# Reading a nanobody's contacts on a ureidoglycine aminohydrolase cupin domain

The surface this binder covers is a patch of β-strands edged by loops. Threonines and glutamates line the strands, with a few glycines and lysines among them, and the loops add several aspartates. It is a polar and mostly acidic surface, with small greasy spots in between. The target is an (S)-ureidoglycine aminohydrolase cupin domain-containing protein from Roseobacteraceae, and the binder is a nanobody (VHH). Every structure and every verdict on binding below comes from computation; nothing was measured at the bench.

Target sequence: MSFIKFVDQNPEAVEKDLHDDILEGNPKQFSWMMYDGHQQAIRSGVWDSTAGKFTAVMDGIVEFCHILKGSATIKTGDGKSYDVAAGDAFVMSAGLETEWTVDNYIKKHFVIVAVDNLPPQDAD

Starting nanobody: EVQLVESGGGLVQAGGSLRLSCVASGILIEGKIMAWYRQPPGNERDWVATILADSTHYADSVKGRFTVSRDNAKNTLYLQMNSLEPEDTATYYCWDNLRKIWGQGTLVTVSS

Predicted complex (target, then binder):
Amino acid sequence: MSFIKFVDQNPEAVEKDLHDDILEGNPKQFSWMMYDGHQQAIRSGVWDSTAGKFTAVMDGIVEFCHILKGSATIKTGDGKSYDVAAGDAFVMSAGLETEWTVDNYIKKHFVIVAVDNLPPQDAD
Amino acid sequence: EVQLVESGGGLVQAGGSLRLSCVASGILIEGKIMAWYRQPPGNERDWVATILADSTHYADSVKGRFTVSRDNAKNTLYLQMNSLEPEDTATYYCWDNLRKIWGQGTLVTVSS
Repeated sequence: MSFIKFVDQNPEAVEKDLHDDILEGNPKQFSWMMYDGHQQAIRSGVWDSTAGKFTAVMDGIVEFCHILKGSATIKTGDGKSYDVAAGDAFVMSAGLETEWTVDNYIKKHFVIVAVDNLPPQDAD
Repeated sequence: EVQLVESGGGLVQAGGSLRLSCVASGILIEGKIMAWYRQPPGNERDWVATILADSTHYADSVKGRFTVSRDNAKNTLYLQMNSLEPEDTATYYCWDNLRKIWGQGTLVTVSS
């Protein structure tokens, strides 16, 4: 059992390999993993990105985001666009496919839960 | 099972046009990130175009000449290629970004 306060942590920053996810620009992205439990089924930490346009897909995961700094526009597969900025919180549910546009910079807290490994939803 | 089947490749003279199709089965492409890639002979795979909903993105080398589109009712992705150049010669692949799967490819040969 643990209590983890992010300001007390000093994990190594990990640069994200965007591979085929870049659509425009050259965004640089880092993650600081503060919690990694249940054999990586639950992960939480900090992530940031510089300017660019890129895809993000919720492959068997649900992600909660709370924006700490900056802004982005997120387009979803139904064609809707959402502006997010510092102070905003949102959830991206499993299977969601998105395109992010970051004009300058964005930083967020995140929690990722792998839903492929969860028990079935209880009846009632 | 999920399958992507490309068609429409062939031999065309420089300056000509071709339309490639990618028919998907086992998944619906609506709401999904779909892409076209190409592999020139003896070279690595290159990104060509990506589509999500009505948003389209292109490699610099094809902007203004190529158009990606989809017909959700036919579950089909298209690539319209105009003003073809010999450098466009490649095997063209349809790509499902989520599942990381390719189609079998369709060969486009552009002669000078």

Numbering runs sequentially along each chain, so it won't match the usual antibody schemes.

In the starting model, the binder's CDR1 places K32 and I33 against the target's E97, and I33 also touches T55 and makes a backbone hydrogen bond to E97. CDR2 does much of the covering: L52 lies over T76, G77, E97, T98 and E99, T50 and H57 reach L23, S55 and H57 hydrogen-bond to E99, and D54 pairs with K75. In CDR3, L98 rests on V57 and D59. From the framework, Y37 hydrogen-bonds to D20.

Each mutant below is built on the running best and compared with it.

## CDR1 and CDR2 over the strands

The first mutant makes two CDR1 changes, G to R at position 31 and I to R at position 33. Predicted affinity falls sharply, and the running best stays. G31 only grazes the target's G77 and E97, while I33 sits on T55 and E97. The model finds no reliable placement for either arginine, so there are no new contacts to read. A likely problem is bulk: two long, charged side chains enter where a glycine and a compact greasy residue were.

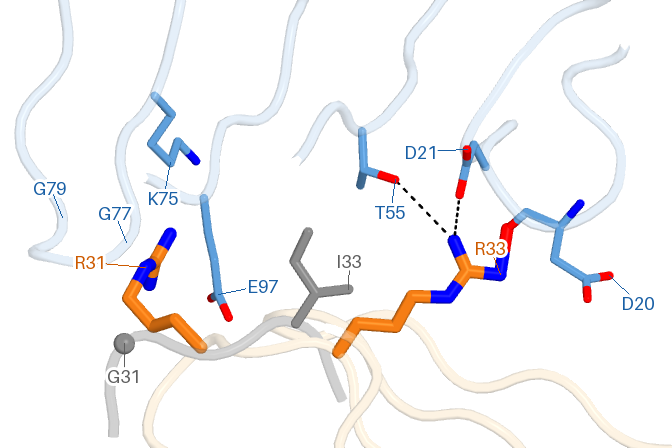
Close-up of G31R and I33R, with the old side chains in gray, the new ones in orange and target residues including T55, G77 and E97 in blue. The close-ups each come from a single predicted structure, whose polar contacts are dashed; the discussion ignores those that don't recur across predictions.

Next comes a single CDR2 change, L to S at position 52. Predicted affinity drops a long way, so L52 remains. This leucine covers T76, G77, E97, T98 and E99 on the target, and the serine mutant has no trustworthy pose to compare. Serine is smaller and polar, so it probably gives up much of the greasy contact leucine supplies.

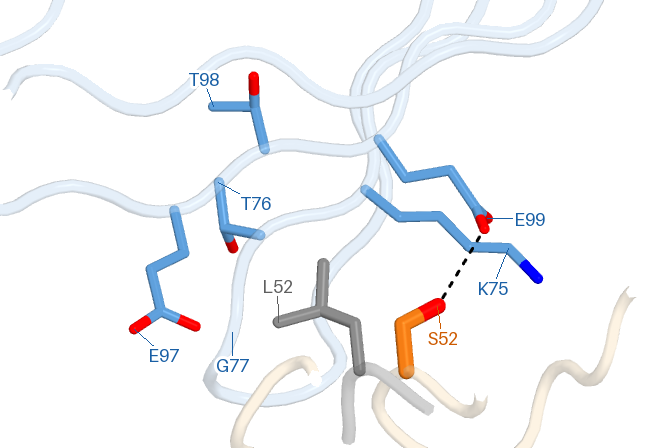
Close-up of L52S beside target residues T76, G77, E97, T98 and E99.

Another mutant pairs L to G at position 52 with H to L at position 57, both in CDR2. Again there is a large fall in predicted affinity, and neither change is kept. Glycine has no side chain to cover the strands. H57 touches L23 and E99 and hydrogen-bonds to E99, a bond leucine's side chain can't make. Both losses plausibly hurt, but the pair can't be separated, and the pose is too uncertain to help.

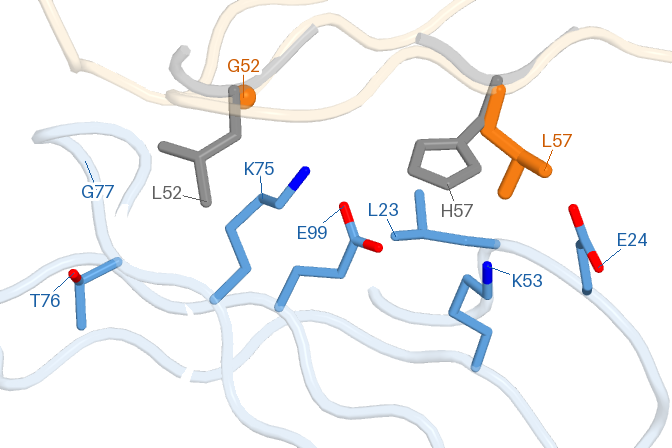
Close-up of L52G and H57L, laid onto the earlier design's pose, with target residues including L23, T76, G77 and E99.

Now I to V at position 33 in CDR1, together with S to G at position 55 in CDR2. Predicted affinity falls steeply, leaving the running best as it was. Valine is only slightly smaller than isoleucine, whereas glycine removes the side chain that lets S55 touch K75 and hydrogen-bond to E99. That lost polar contact may matter, though the model settles on no clear pose and the two changes were never tested apart.

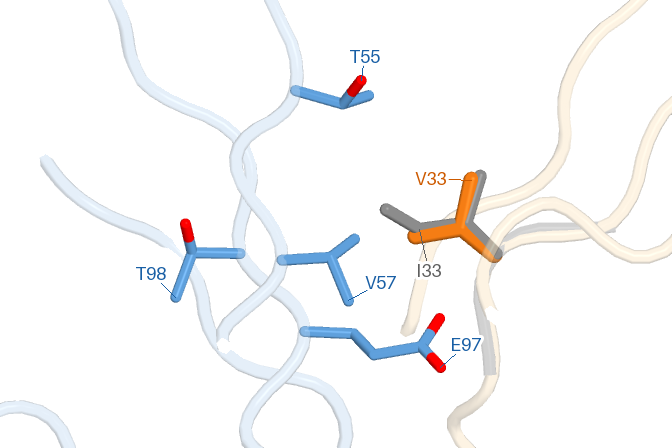
Close-up of I33V, laid onto the earlier design's pose, with target residues T55, V57, E97 and T98.

## CDR3 beside the acidic loops

This mutant has one CDR3 change, N to H at position 97. Predicted affinity rises, and H97 is carried forward. N97 had only slight contact with the target's D21, T55 and V57. H97 rests on D20 and hydrogen-bonds to D21 and T55. The likely gain is a larger polar side chain that can engage the acidic loop. It comes despite L52 losing its contacts with T76 and E97.

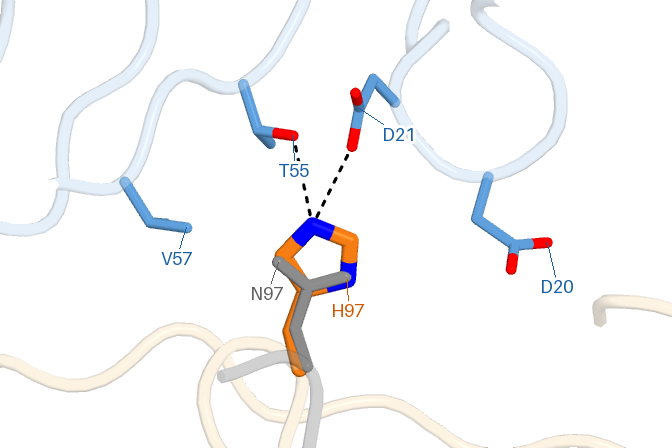
Close-up of N97H with target residues D20, D21, T55 and V57.

On the H97 background, the change is L to I at position 98, also in CDR3. Predicted affinity falls, so leucine stays. L98 now touches V57, D59 and E97; isoleucine keeps V57 and E97 but loses D59. H97 also loses its hydrogen bond to T55, while L52 regains E97. The two side chains are equally greasy, so the difference is probably one of shape.

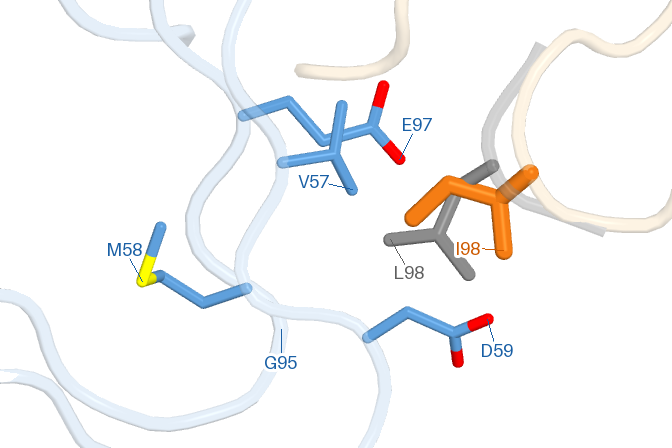
Close-up of L98I with target residues including V57, D59 and E97.

The same L to I change at position 98 returns with T to V at position 50 in CDR2. Predicted affinity falls heavily, and both changes are dropped. Since L98I alone costs less, adding T50V appears to make matters worse. T50 sits against L23, and valine is similar in size but lacks the hydroxyl. Whether that is the reason can't be told, because the model gives no dependable pose.

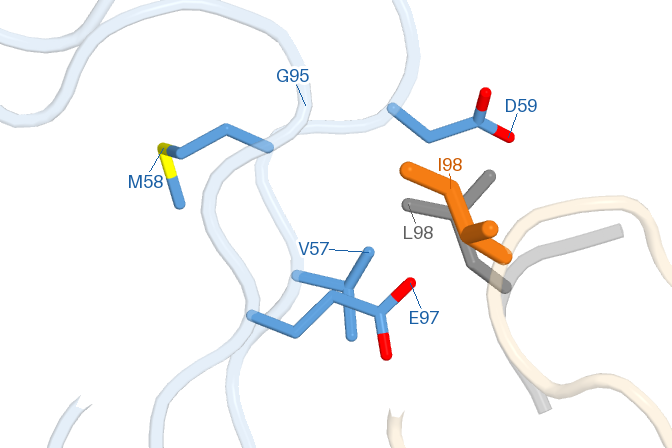
Close-up of L98I, from the mutant that also carries T50V, with target residues including V57, D59 and E97.

## Between the strand face and the D59 loop

Here I becomes L at position 33 in CDR1 and A becomes R at position 53 in CDR2. The result is another large fall in predicted affinity, with nothing kept. Leucine is an isomer of isoleucine, so the first change is one of shape. A53 just brushes T76, G77 and G79, and a long arginine may not fit so close to the target. Neither residue has a settled position in the model, so the blame can't be divided.

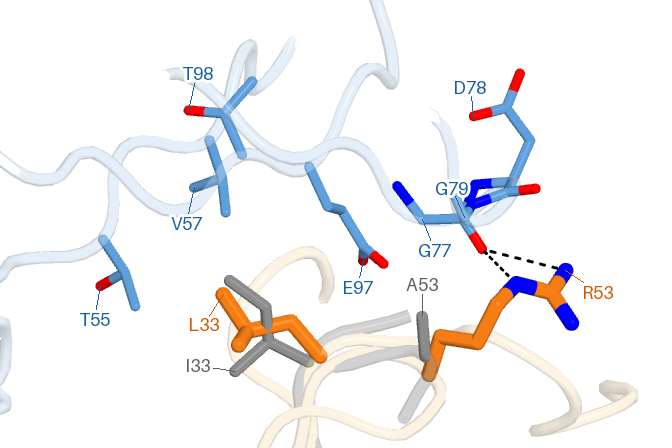
Close-up of I33L and A53R with target residues including T55, G77, G79 and E97.

A lone CDR3 change follows, L to E at position 98. Predicted affinity falls sharply, and L98 stays. The glutamate still touches V57, but its negative charge now lies near D59 and E97, both acidic. Repulsion is the likely cost. K32 gains a salt bridge with E97 and L52 regains contact with it, yet neither makes up the difference.

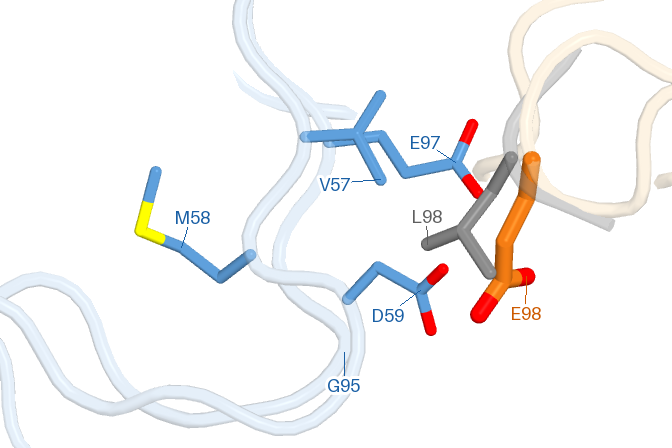
Close-up of L98E with target residues including V57, D59 and E97.

The next pair is I to A at position 33 in CDR1 and L to F at position 52 in CDR2. Predicted affinity is far lower, so both originals remain. Alanine is too small to fill isoleucine's place on T55 and E97. Phenylalanine is greasy like leucine but bulkier and flat, and L52 at this stage touches G77, T98 and E99. Either change could be at fault, and there is no firm pose to decide it.

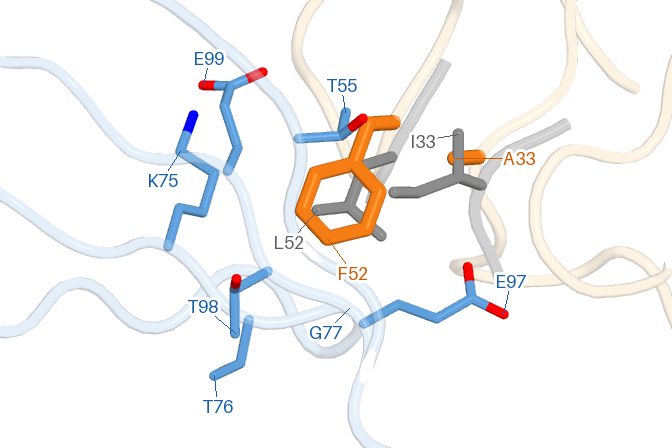
Close-up of I33A and L52F with target residues including T55, G77, E97, T98 and E99.

Two neighbors in CDR3 change together, H to K at position 97 and L to R at position 98. Predicted affinity rises, and both become part of the running best. K97 forms salt bridges with D20 and D21, hydrogen-bonds to D20's backbone and to T55, and touches V57. R98 keeps leucine's contacts with V57, D59 and E97 and adds a salt bridge with D59. Positive charge facing acidic loops is the natural explanation, though the pair doesn't show how much each contributes. L52 also regains E97, and W95 now rests on D20.

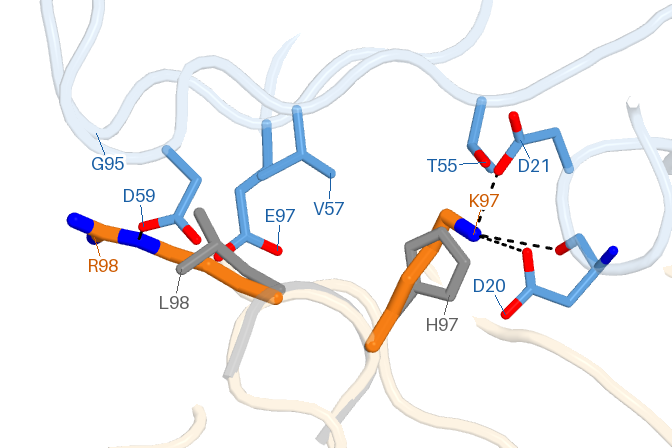
Close-up of H97K and L98R with target residues including D20, D21, T55, V57, D59 and E97.

## CDR2 and the edge near D20

With K97 and R98 in place, the changes move to CDR2: T to R at position 50 and S to T at position 55. Predicted affinity falls by a wide margin, and both are rejected. T50 sits against L23, where arginine is much larger and charged. S55 touches K75 and hydrogen-bonds to E99; threonine keeps the hydroxyl but adds bulk. Crowding is a fair guess, but without a confident pose it stays a guess.

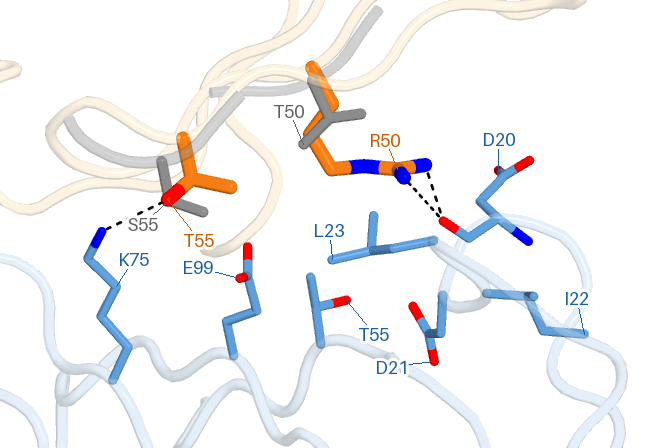
Close-up of T50R and S55T with target residues including L23, K75 and E99.

Then S to H at position 55 in CDR2 joins W to E at position 95 in CDR3. This mutant also suffers a large fall in predicted affinity, and the running best holds. H55 keeps its contact with K75 but loses the hydrogen bond to E99. W95 had rested on D20, and E95 makes no steady contact, perhaps because two acids repel. L52, K97 and R98 each lose a contact too, with E99, V57 and E97 respectively. The two changes share the blame.

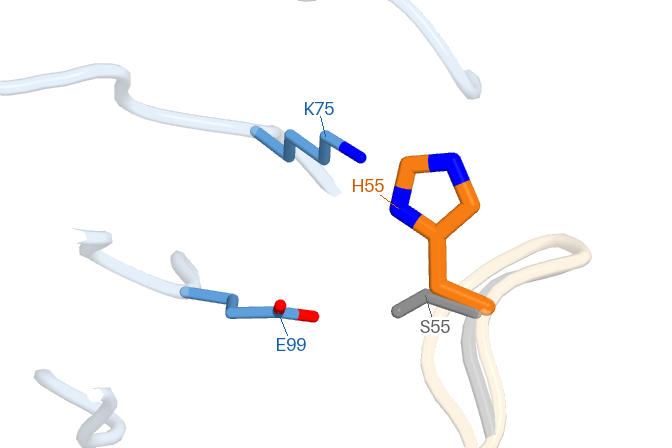
Close-up of S55H with target residues K75 and E99.

Another CDR2 pair is L to F at position 52 and H to G at position 57. Predicted affinity falls, and neither change is carried forward. F52 covers the same five target residues as leucine, so its contact list shows no loss. G57 barely reaches L23 and gives up H57's contact and hydrogen bond with E99, a plausible cost of removing the side chain. Elsewhere R98 gains contacts at G95 and W47 reaches D20, while S55 loses K75, W95 loses D20 and K97 loses its bond to D20's backbone.

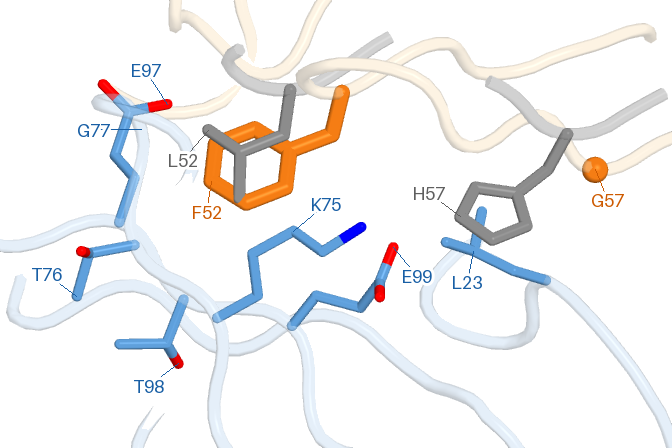
Close-up of L52F and H57G with target residues including L23, T76, G77, E97, T98 and E99.

## CDR3 and D59 again

The change here is R to Y at position 98. Predicted affinity falls, and R98 stays. Tyrosine still touches V57, D59 and E97, and adds G95, but it can't form arginine's salt bridge with D59. Losing that charge pairing is the simplest explanation. K100 picks up a salt bridge with D59, but the binder's D96 now lies near the target's E97, acid beside acid, and L52 loses E97.

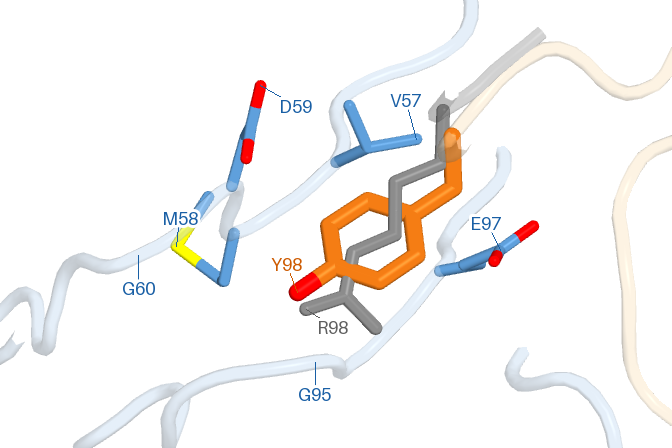
Close-up of R98Y with target residues including V57, D59, G95 and E97.

## CDR2 over T98 and E99, with CDR1 alongside

L52 changes again, this time to K at position 52 and with nothing else altered. Predicted affinity falls far below the running best, so leucine is kept. Lysine might seem suited to a site near E97 and E99, but leucine also covers T76, G77 and T98. Putting a charge where a greasy side chain lies is probably expensive. The modelled pose is too unsure to show where the lysine goes.

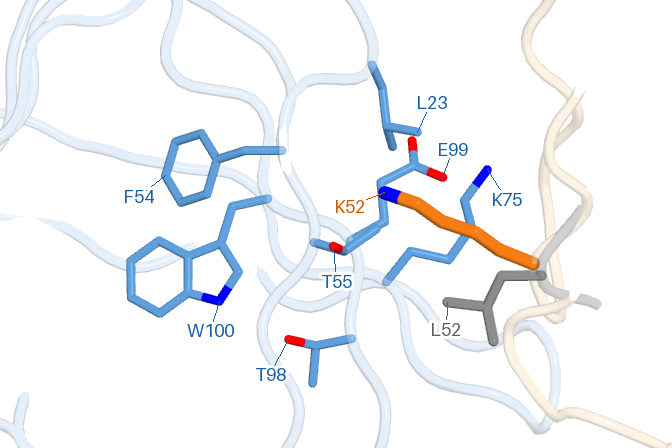
Close-up of L52K, laid onto the earlier design's pose, with target residues including K75, T98 and E99.

This mutant combines K to Y at position 32 in CDR1 with H to D at position 57 in CDR2. Predicted affinity falls severely, and both originals remain. K32 rests on E97, and tyrosine removes its positive charge. H57 touches L23 and E99, and aspartate would put a negative charge near E99. Both work against an acidic surface, but they were tried only together, and no reliable pose shows the result.

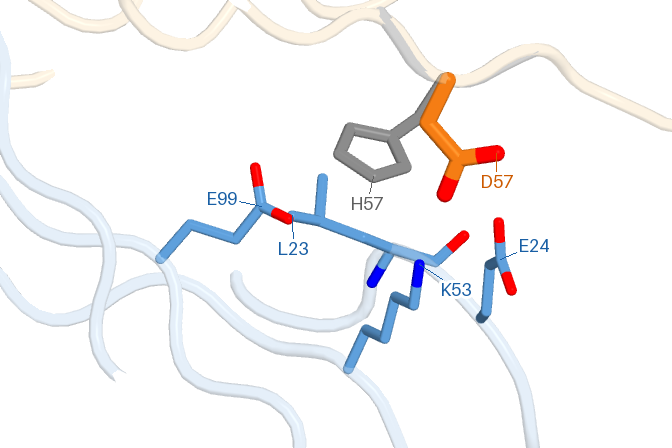
Close-up of H57D, laid onto the earlier design's pose, with target residues L23, E24, K53 and E99.

That makes the best design the one carrying K97 and R98, with every other position as it started. Its predicted affinity is far above the starting nanobody's, and its modelled interface is confident.

Best design: EVQLVESGGGLVQAGGSLRLSCVASGILIEGKIMAWYRQPPGNERDWVATILADSTHYADSVKGRFTVSRDNAKNTLYLQMNSLEPEDTATYYCWDKRRKIWGQGTLVTVSS

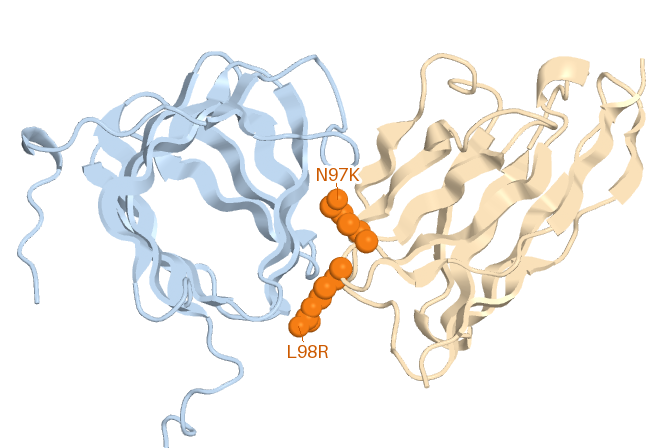
The whole final complex, with the target in pale blue, the binder in pale orange and the side chains that differ from the start as orange spheres.

## What this target wants from a binder

The predictions favor a greasy center with positive charge at the acidic edge. At position 52, leucine over T76, G77, E97, T98 and E99 is the clearest requirement. Serine and lysine each fail there alone, and glycine and phenylalanine do no better in pairs.

In CDR3, position 97 favors a side chain that can engage D20, D21 and T55. Histidine improves on asparagine by itself, and lysine does well alongside R98. Position 98 favors arginine, which touches V57 and pairs with D59. Tyrosine in its place is worse, and on the earlier background isoleucine and glutamate were both worse than leucine. Avoid acids here, and probably at position 95, where W95 rests on D20.

The rest is less certain, because those changes came in pairs. I33 is best left alone: arginine, valine, leucine and alanine all appear in mutants that lose. The same caution covers S55 and H57, which both hydrogen-bond to E99, and K32 beside E97. T50 against L23 also looks worth keeping, since adding valine there deepened the loss seen with L98I alone. Large residues at positions 31 and 53, where the starting side chains are tiny and close to the target, look risky too.